# Fitting a minibinder to a TF-B3 domain-containing protein

A surface that mixes oily and charged side chains poses a chemical problem: a binder has to cover the hydrophobic patches without stranding nearby charges away from water. This site on a TF-B3 domain-containing protein was such a surface, built mostly from strands that placed leucine and phenylalanine beside histidine, aspartate, lysine and arginine.

The target sequence: MIHRSLTDSDLCYGGPLNLPKRDFESYILPEMENVMVQNLGSSNGVEVKIHILEEGYEADDYTITLIKKTSYKFIAGWSNIAKAKGYITGDEIGLLWDKIAEKFFLRLIK

The starting minibinder, 64 residues long: SMFMLEFLRMLLAWRGIQESDIVRIAEDPSLSREEAIEEIREKYGFSKEQAELAYRVAKELIAQ

Here is the predicted structure of the unmutated complex.
């Protein structure tokens, strides 16, 4: 599981969410299919689904792009999630990959 | 840690996994902690970290 404290730059419109390389390679990468791992380094990255786990909220999946450059990041769709959910600087998030569901799960610590 | 346990409980519910089924593995006296965690990992396709969290959820339920 990855933990991130959100910064001002994480909340910029159209901006990415950086994922810590060590944590991603330790907790997420080993549970991904090899083809997906290979495609992370492509110029377009990989489209993935993310599910927001919230109490009392009907679950919608978001589509985002995951890419590997020097580190890992969500580049397309992250700022839409942050805006729709009203995340602010200092909010903490937990992120995990579920290989059975083939999606990310995200939960906010308020 | 309370956040991580709640996170896993919500994931279990999303996957339709009954917490009572995990409790049966966790309370089996023939299994060590490590053996129970490995059985949870294999049965539900969890990572080792996720299986450890599931084991902790089950142990807290047993303690109630």
């Amino acid at each position: 599981m990855i933990h991130r404290s959100l910064t001002d730059s994480d909340l910029c419109y159209g901006g990415p969410l950086n994922l810590p390389k060590r944590d991603f390679e330790s907790y997420i990468l080993p549970e991904m299919e090899n083809v997906m791992v290979q495609n992370l380094g492509s110029s377009n990255g990989v489209e993935v689904k993310i599910h927001i786990l919230e109490e009392g909220y009907e679950a919608d999946d978001y589509t985002i792009t995951l890419i590997k450059k020097t580190s890992y990041k969500f580049i397309a769709g992250w700022s839409n999630i942050a805006k729709a959910k009203g995340y602010i600087t200092g909010d903490e998030i937990g992120l995990l990959w579920d290989k059975i569901a083939e999606k990310f799960f995200l939960r906010l610590i308020k | 840690s309370m956040f991580m346990l709640e996170f896993l409980r919500m994931l279990l519910a999303w996957r339709g996994i009954q917490e009572s089924d995990i409790v049966r593995i966790a309370e089996d006296p023939s299994l060590s902690r490590e053996e129970a965690i490995e059985e949870i990992r294999e049965k539900y396709g969890f990572s080792k970290e996720q299986a450890e969290l599931a084991y902790r959820v089950a142990k807290e339920l047993i303690a109630q």

Each design made one edit to the binder that was the running best at the time. All structures and changes in binding came from computation, and none was measured.

## Phe7→Gln

The binder's Phe7, in helix 1, lay against the target's Met1, Leu53, Gly94, Leu96, Phe105, Leu106 and Arg107. Replacing it with glutamine gave what was predicted to be a worse binder. The design could not be placed reliably on the target, though a polar amide was probably a poor substitute for a ring in such oily surroundings.

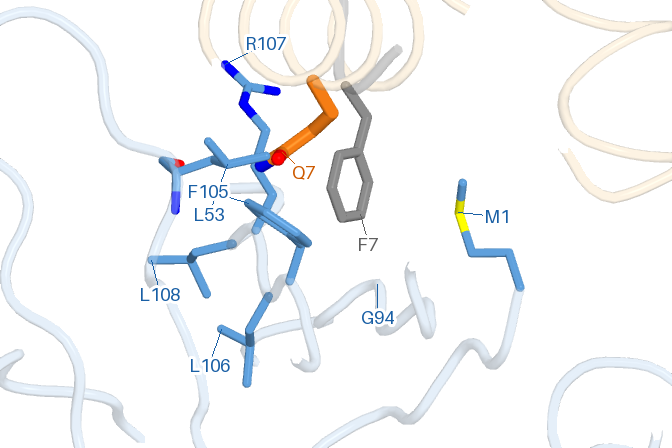
Phe7→Gln overlaid on the earlier pose, with the old side chain gray, the new one orange, and target residues including Leu53, Phe105 and Arg107 blue. Dashes in these pictures mark polar contacts in a single prediction; only those that persist from model to model count as bonds in the text.

## Phe3→Gln

One helical turn away, the binder's Phe3 touched the target's His3, Gly94, Arg107 and Ile109. Taken on its own, glutamine here appeared to disfavor binding in the model. No dependable pose emerged, so lost hydrophobic packing was only a plausible explanation.

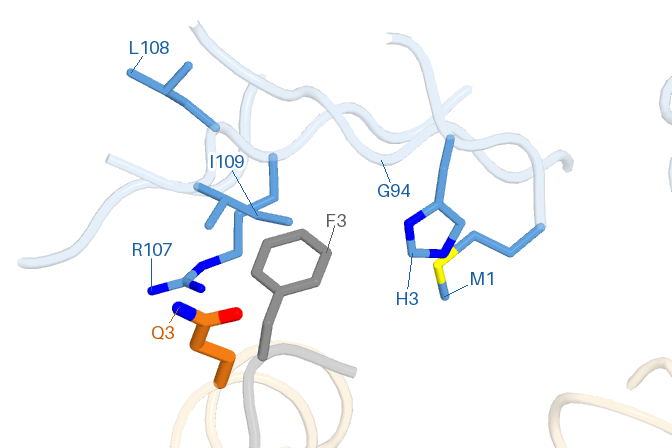
Phe3→Gln overlaid on the earlier pose, near target His3, Gly94, Arg107 and Ile109.

## Leu53→Phe

The binder's own Leu53, in helix 4, only grazed the target's Met1. The prediction for phenylalanine: a worse binder. The modelled complex was too uncertain for its contacts to explain why.

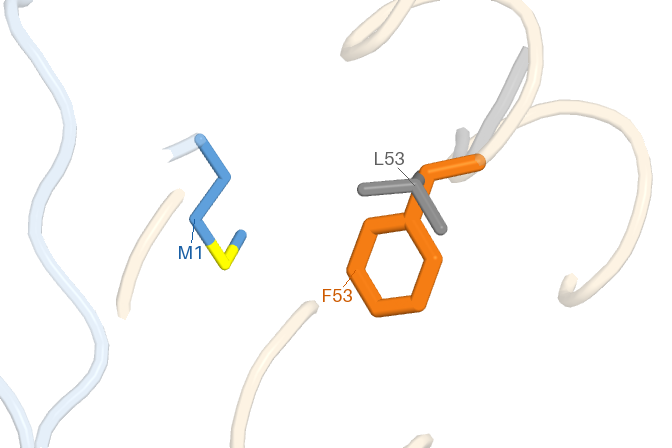
Binder Leu53→Phe overlaid on the earlier pose, beside target Met1.

## Met10→Glu

Back in helix 1, Met10 rested on the target's Leu53, Glu54, Glu55 and Arg107. With glutamate in its place, predicted affinity went down, and the starting design remained the running best. The new arrangement was unresolved, but the target's neighboring glutamates may have repelled the added negative charge.

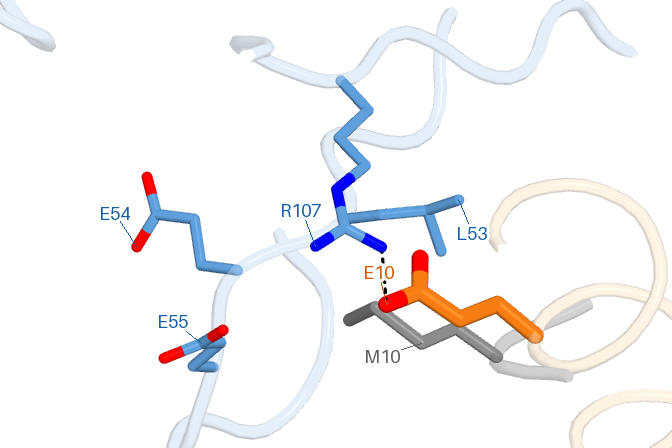
Met10→Glu with target Leu53, Glu54, Glu55 and Arg107.

## Trp14→Tyr

Farther along helix 1, Trp14 met the target's His51, Ala101, Lys103 and Phe105. Per the model, tyrosine moved binding sharply upward, and this design became the running best.

Tyr14 gave up Ala101, kept the other contacts and formed a hydrogen bond to Lys103. The binder's Arg15 also gained packing against the target's Asp98. The smaller ring probably suited this partly polar spot because it offered both an aromatic face and a well-placed hydroxyl.

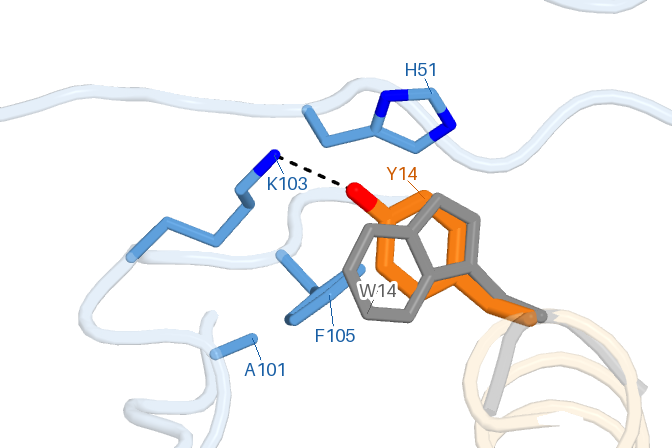
Trp14→Tyr with target His51, Ala101, Lys103 and Phe105.

## Phe3→Ile

Isoleucine replaced the binder's Phe3, whose ring spanned the target's His3, Gly94, Arg107 and Ile109. The result was probably a far worse binder, according to the prediction. Ile3 reached only Ile109, suggesting that an oily side chain also needed the ring's length and breadth here.

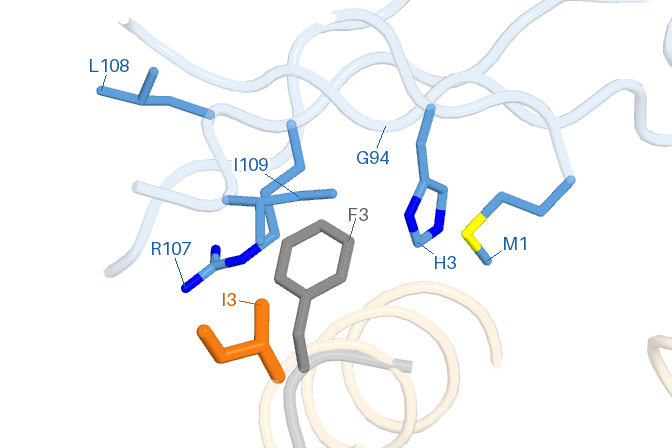
Phe3→Ile with target His3, Gly94, Arg107 and Ile109.

## Glu6→Arg

Glu6, in helix 1, had formed a salt bridge with the target's Arg107 at the start but made only marginal contact in the running best. By itself, the switch to arginine appeared roughly neutral for predicted binding, and it was not carried forward.

Arg6 put a positive charge near the likewise positive Arg107. Perhaps water and side-chain flexibility softened the repulsion, but the contacts alone did not explain the tolerance.

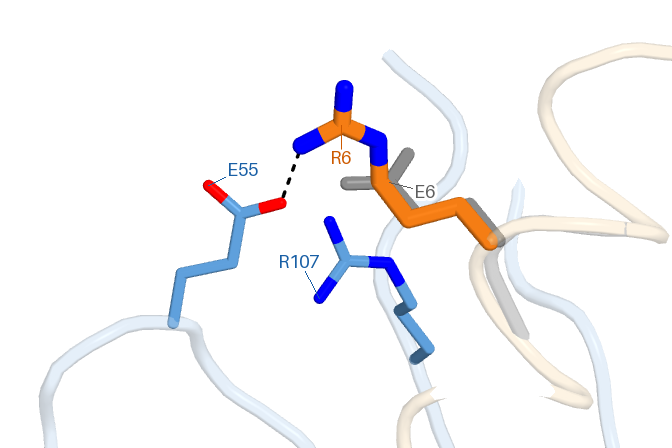
Glu6→Arg with target Glu55 and Arg107.

## Met4→Asp

Near the beginning of helix 1, Met4 lightly brushed the target's Met1 and His3. The computed outcome for aspartate: a better binder, and the new running best. Asp4 settled against Met1 and hydrogen-bonded to His3. A short hydrogen-bond acceptor seemed to make better use of the histidine than a loosely engaged methionine had.

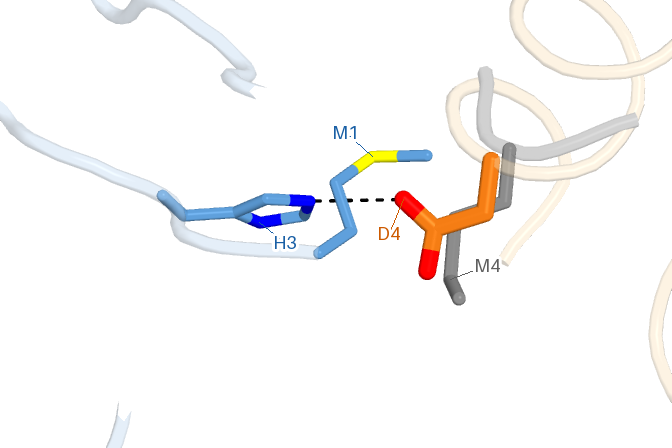
Met4→Asp with target Met1 and His3.

## Phe3→Val

With Asp4 and Tyr14 in place, the binder's Phe3 still covered the target's His3, Gly94, Arg107 and Ile109. Predicted affinity fell when valine replaced it.

Like isoleucine, Val3 retained only Ile109. The binder's Phe7 picked up the target's Leu95, apparently too little to make up for the missing ring.

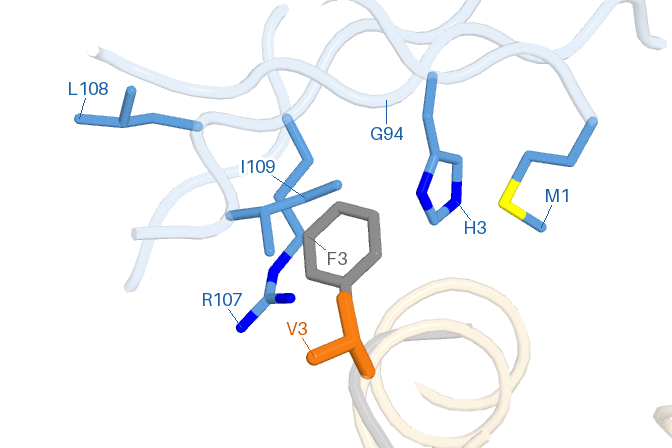
Phe3→Val with target His3, Gly94, Arg107 and Ile109.

## Leu11→Val

Leu11, in helix 1, contacted the target's Leu96, Asp98 and Phe105. With valine, modelled binding rose relative to the running best, and the edit was carried forward alongside Asp4 and Tyr14.

Val11 touched only Phe105, while the binder's Phe7 gained contact with the target's Leu95. The shorter side chain may have relieved crowding and let the helix sit more comfortably, even though it touched less of the target itself.

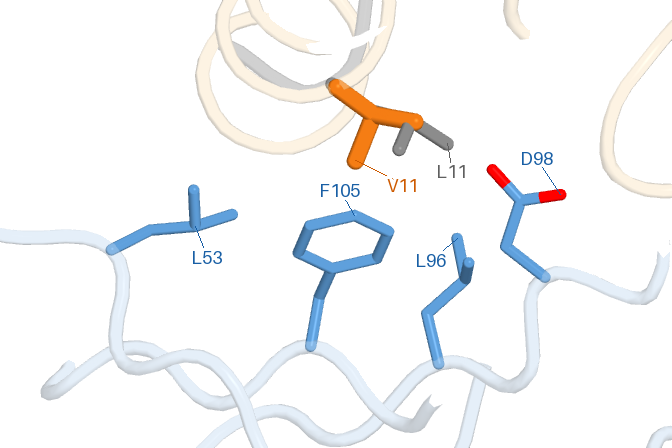
Leu11→Val with target Leu53, Leu96, Asp98 and Phe105.

## Phe7→Ser

The binder's Phe7 now lay across the target's Met1, Leu53, Gly94 through Leu96, and Phe105 through Arg107. Cutting it down to serine was predicted to make a much worse binder.

Ser7 kept Met1 and hydrogen-bonded to Arg107, and the backbone of the binder's Met2 gained a hydrogen bond to the target's His3. Meanwhile, the binder's Phe3 left the target's Gly94, Arg107 and Ile109 for Met1 and Leu96. That ring seemingly drifted toward the vacated space, and the new hydrogen bonds did not appear to repay the lost packing.

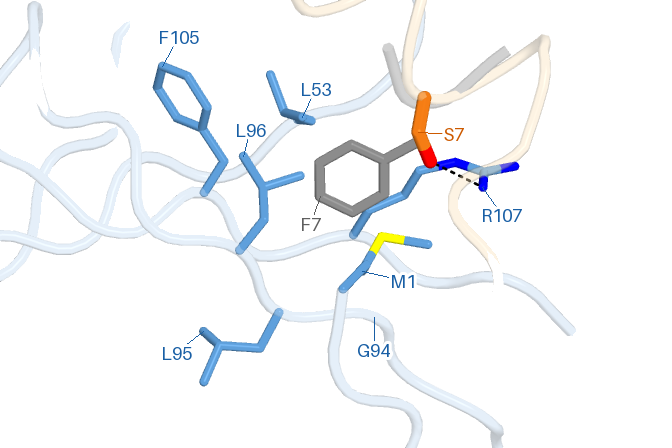
Phe7→Ser with target residues including Met1, Leu96, Phe105 and Arg107.

## Val11→Met

The binder's Val11 touched just the target's Phe105. Taken alone, lengthening it to methionine appeared to disfavor binding strongly in the model. Met11 kept Phe105 and reached the target's Leu96, as leucine had. Both longer side chains thus fared worse than valine, consistent with limited room here.

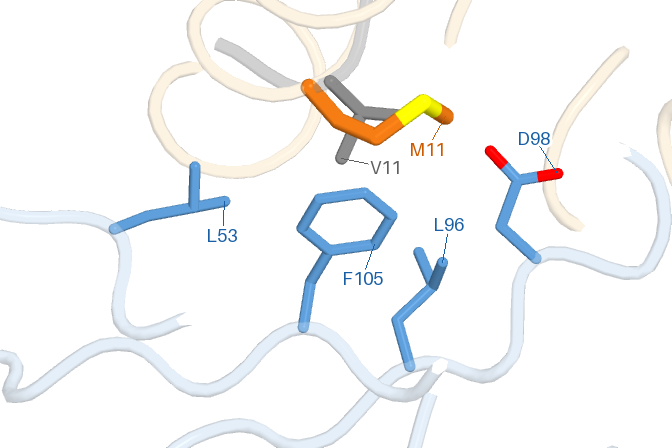
Val11→Met with target Leu53, Leu96, Asp98 and Phe105.

## Arg15→Asn

Arg15, in helix 1, formed a salt bridge with the target's Asp98 and leaned on both Asp98 and Ile100. The prediction for asparagine: a far worse binder.

Asn15 hydrogen-bonded to Asp98 and still touched Ile100. Elsewhere, the binder's Phe46 gained contact with Ile100, while its Gln50 lost the target's Leu96. A neutral hydrogen bond was probably a weak replacement for the charge pair.

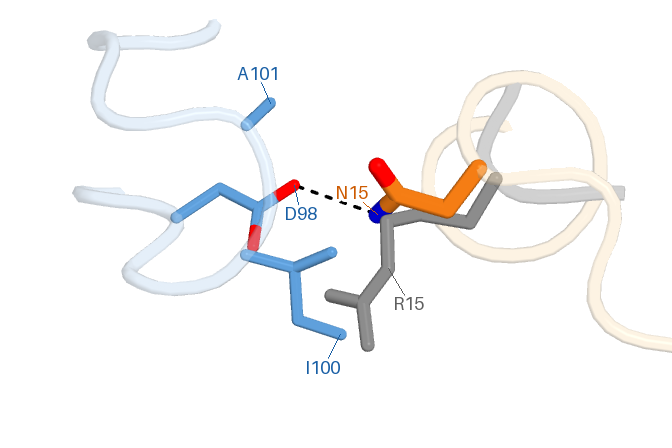
Arg15→Asn with target Asp98, Ile100 and Ala101.

## Arg15→Leu

This design put hydrophobic leucine where the binder's Arg15 met the target's Asp98 and Ile100. Computed affinity dropped steeply. There was no trustworthy pose to inspect, but leucine's inability to pair with Asp98 was a likely cause.

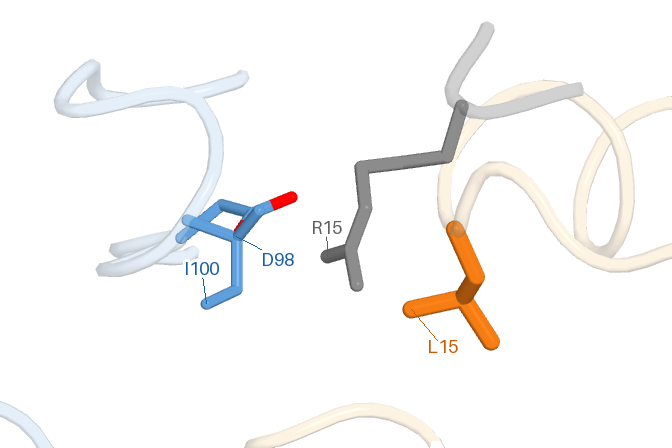
Arg15→Leu overlaid on the earlier pose, near target Asp98 and Ile100.

## Phe46→His

Phe46, in a binder loop, made only glancing contact with the target's Lys99. Per the model, histidine moved binding far below that of the running best. The design's placement was uncertain, and so slight an original contact did not explain the loss. The phenylalanine may have supported the binder's own fold.

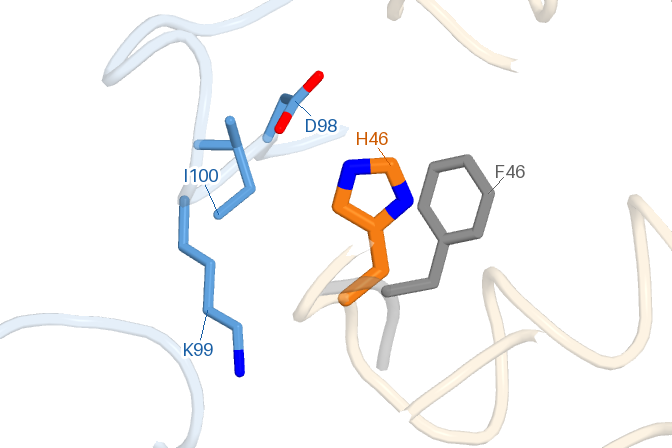
Phe46→His overlaid on the earlier pose, near target Asp98, Lys99 and Ile100.

## Asp4→Phe

The binder's Asp4 touched the target's Met1 and hydrogen-bonded to its His3. Phenylalanine here probably made a worse binder, by the model's estimate. Phe4 preserved the Met1 contact but lost the hydrogen bond, supporting the idea that aspartate's advantage came from pairing with the histidine.

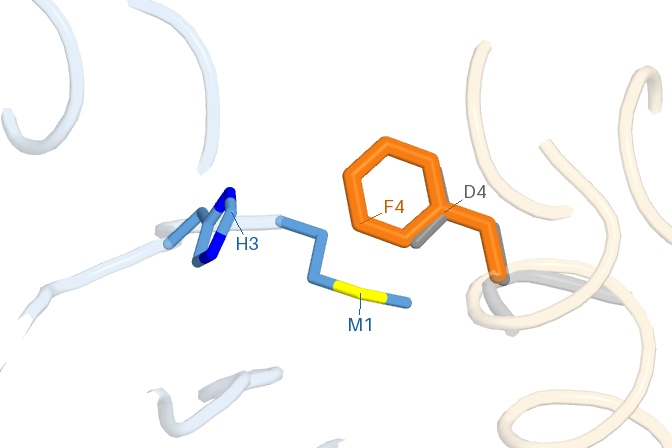
Asp4→Phe with target Met1 and His3.

## Arg15→Phe

An aromatic ring replaced the binder's Arg15, the partner of the target's Asp98 and Ile100. In isolation, this edit appeared to weigh heavily against predicted binding. No reliable arrangement was found, and bulk presumably could not stand in for the positive charge.

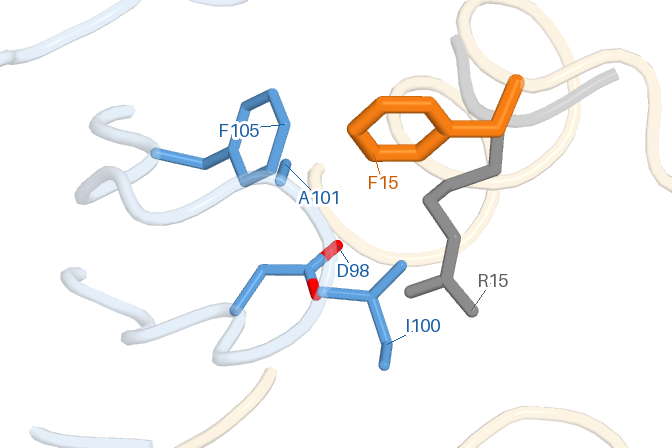
Arg15→Phe overlaid on the earlier pose, near target Asp98, Ile100, Ala101 and Phe105.

## Arg15→Glu

Glutamate reversed the charge on the binder's side of the salt bridge between Arg15 and the target's Asp98. The modelled result: a much worse binder.

Glu15 sat close to the similarly negative Asp98, and the binder's Tyr14 lost its packing against the target's Lys103. Repulsion had probably replaced attraction and unsettled the neighboring contact.

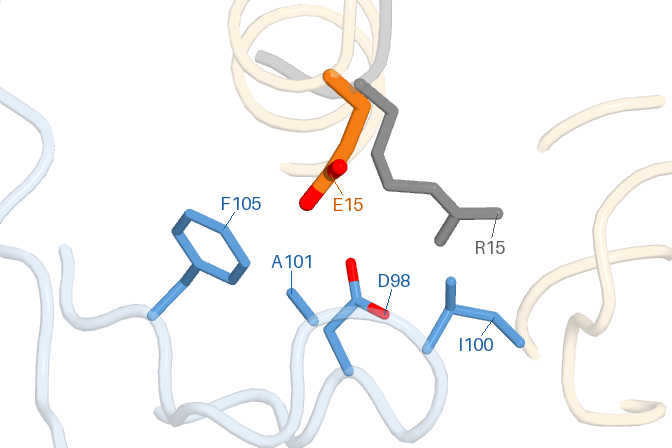
Arg15→Glu with target Asp98, Ile100, Ala101 and Phe105.

## Gln50→Leu

In helix 4, Gln50 rested on the target's Leu96 and hydrogen-bonded to the backbone of its Trp97. With leucine, predicted affinity fell sharply, leaving the running best unchanged.

Leu50 still touched Leu96, and the binder's Val11 now did too, but the hydrogen bond was gone. The edit may have left a polar backbone group on the target without a partner.

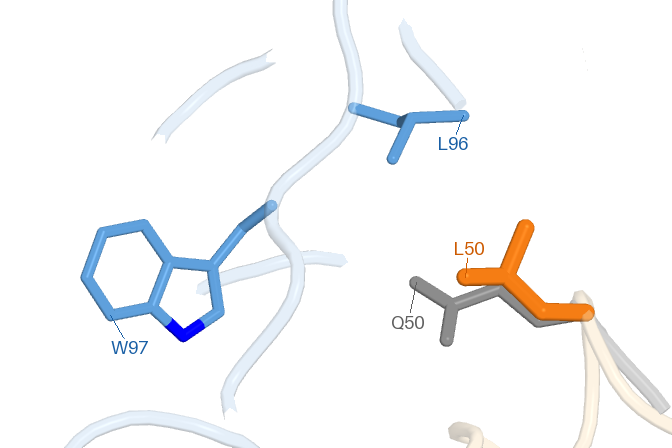
Gln50→Leu with target Leu96 and Trp97.

## Met4→Asp, Leu11→Val and Trp14→Tyr together

The best design overall carried these three edits, all in helix 1. It was predicted to bind far better than the starting design, and its interface was modelled with confidence.

Its sequence: SMFDLEFLRMVLAYRGIQESDIVRIAEDPSLSREEAIEEIREKYGFSKEQAELAYRVAKELIAQ

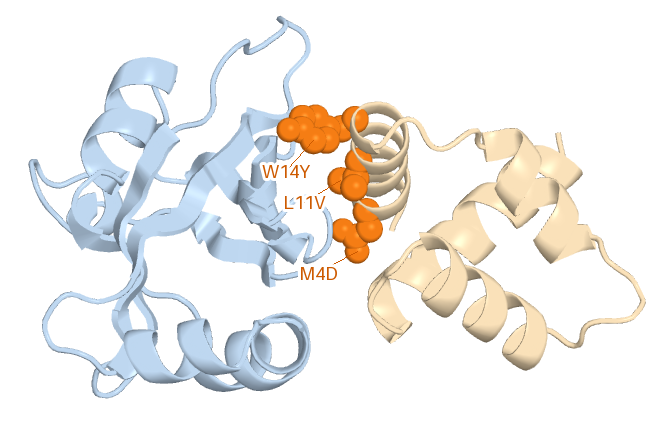
The whole final complex, with the target pale blue, the binder pale orange, and the side chains changed by Met4→Asp, Leu11→Val and Trp14→Tyr as orange spheres.

## What this target wants from a binder

The predictions favored a helix with a hydrophobic face: Phe7 over the target's Leu53, Leu96 and Phe105, Phe3 beside its Gly94, Arg107 and Ile109, and Met10 against its Leu53. At binder position 11, compact valine was preferred to leucine or methionine.

Around that face, they favored matched polar partners: binder Asp4 with target His3, Tyr14 with Lys103, Arg15 with Asp98, and Gln50 with the Trp97 backbone. Every replacement tried for Arg15 was predicted to be far worse, whereas binder position 6 tolerated a charge reversal.

In the binder, the predictions argued against smaller or polar replacements for Phe3 and Phe7, negative charge at positions 10 and 15, and oily side chains in place of the hydrogen bonds at 4 and 50. They also favored keeping the binder's Phe46 and Leu53, although both scarcely reached the target.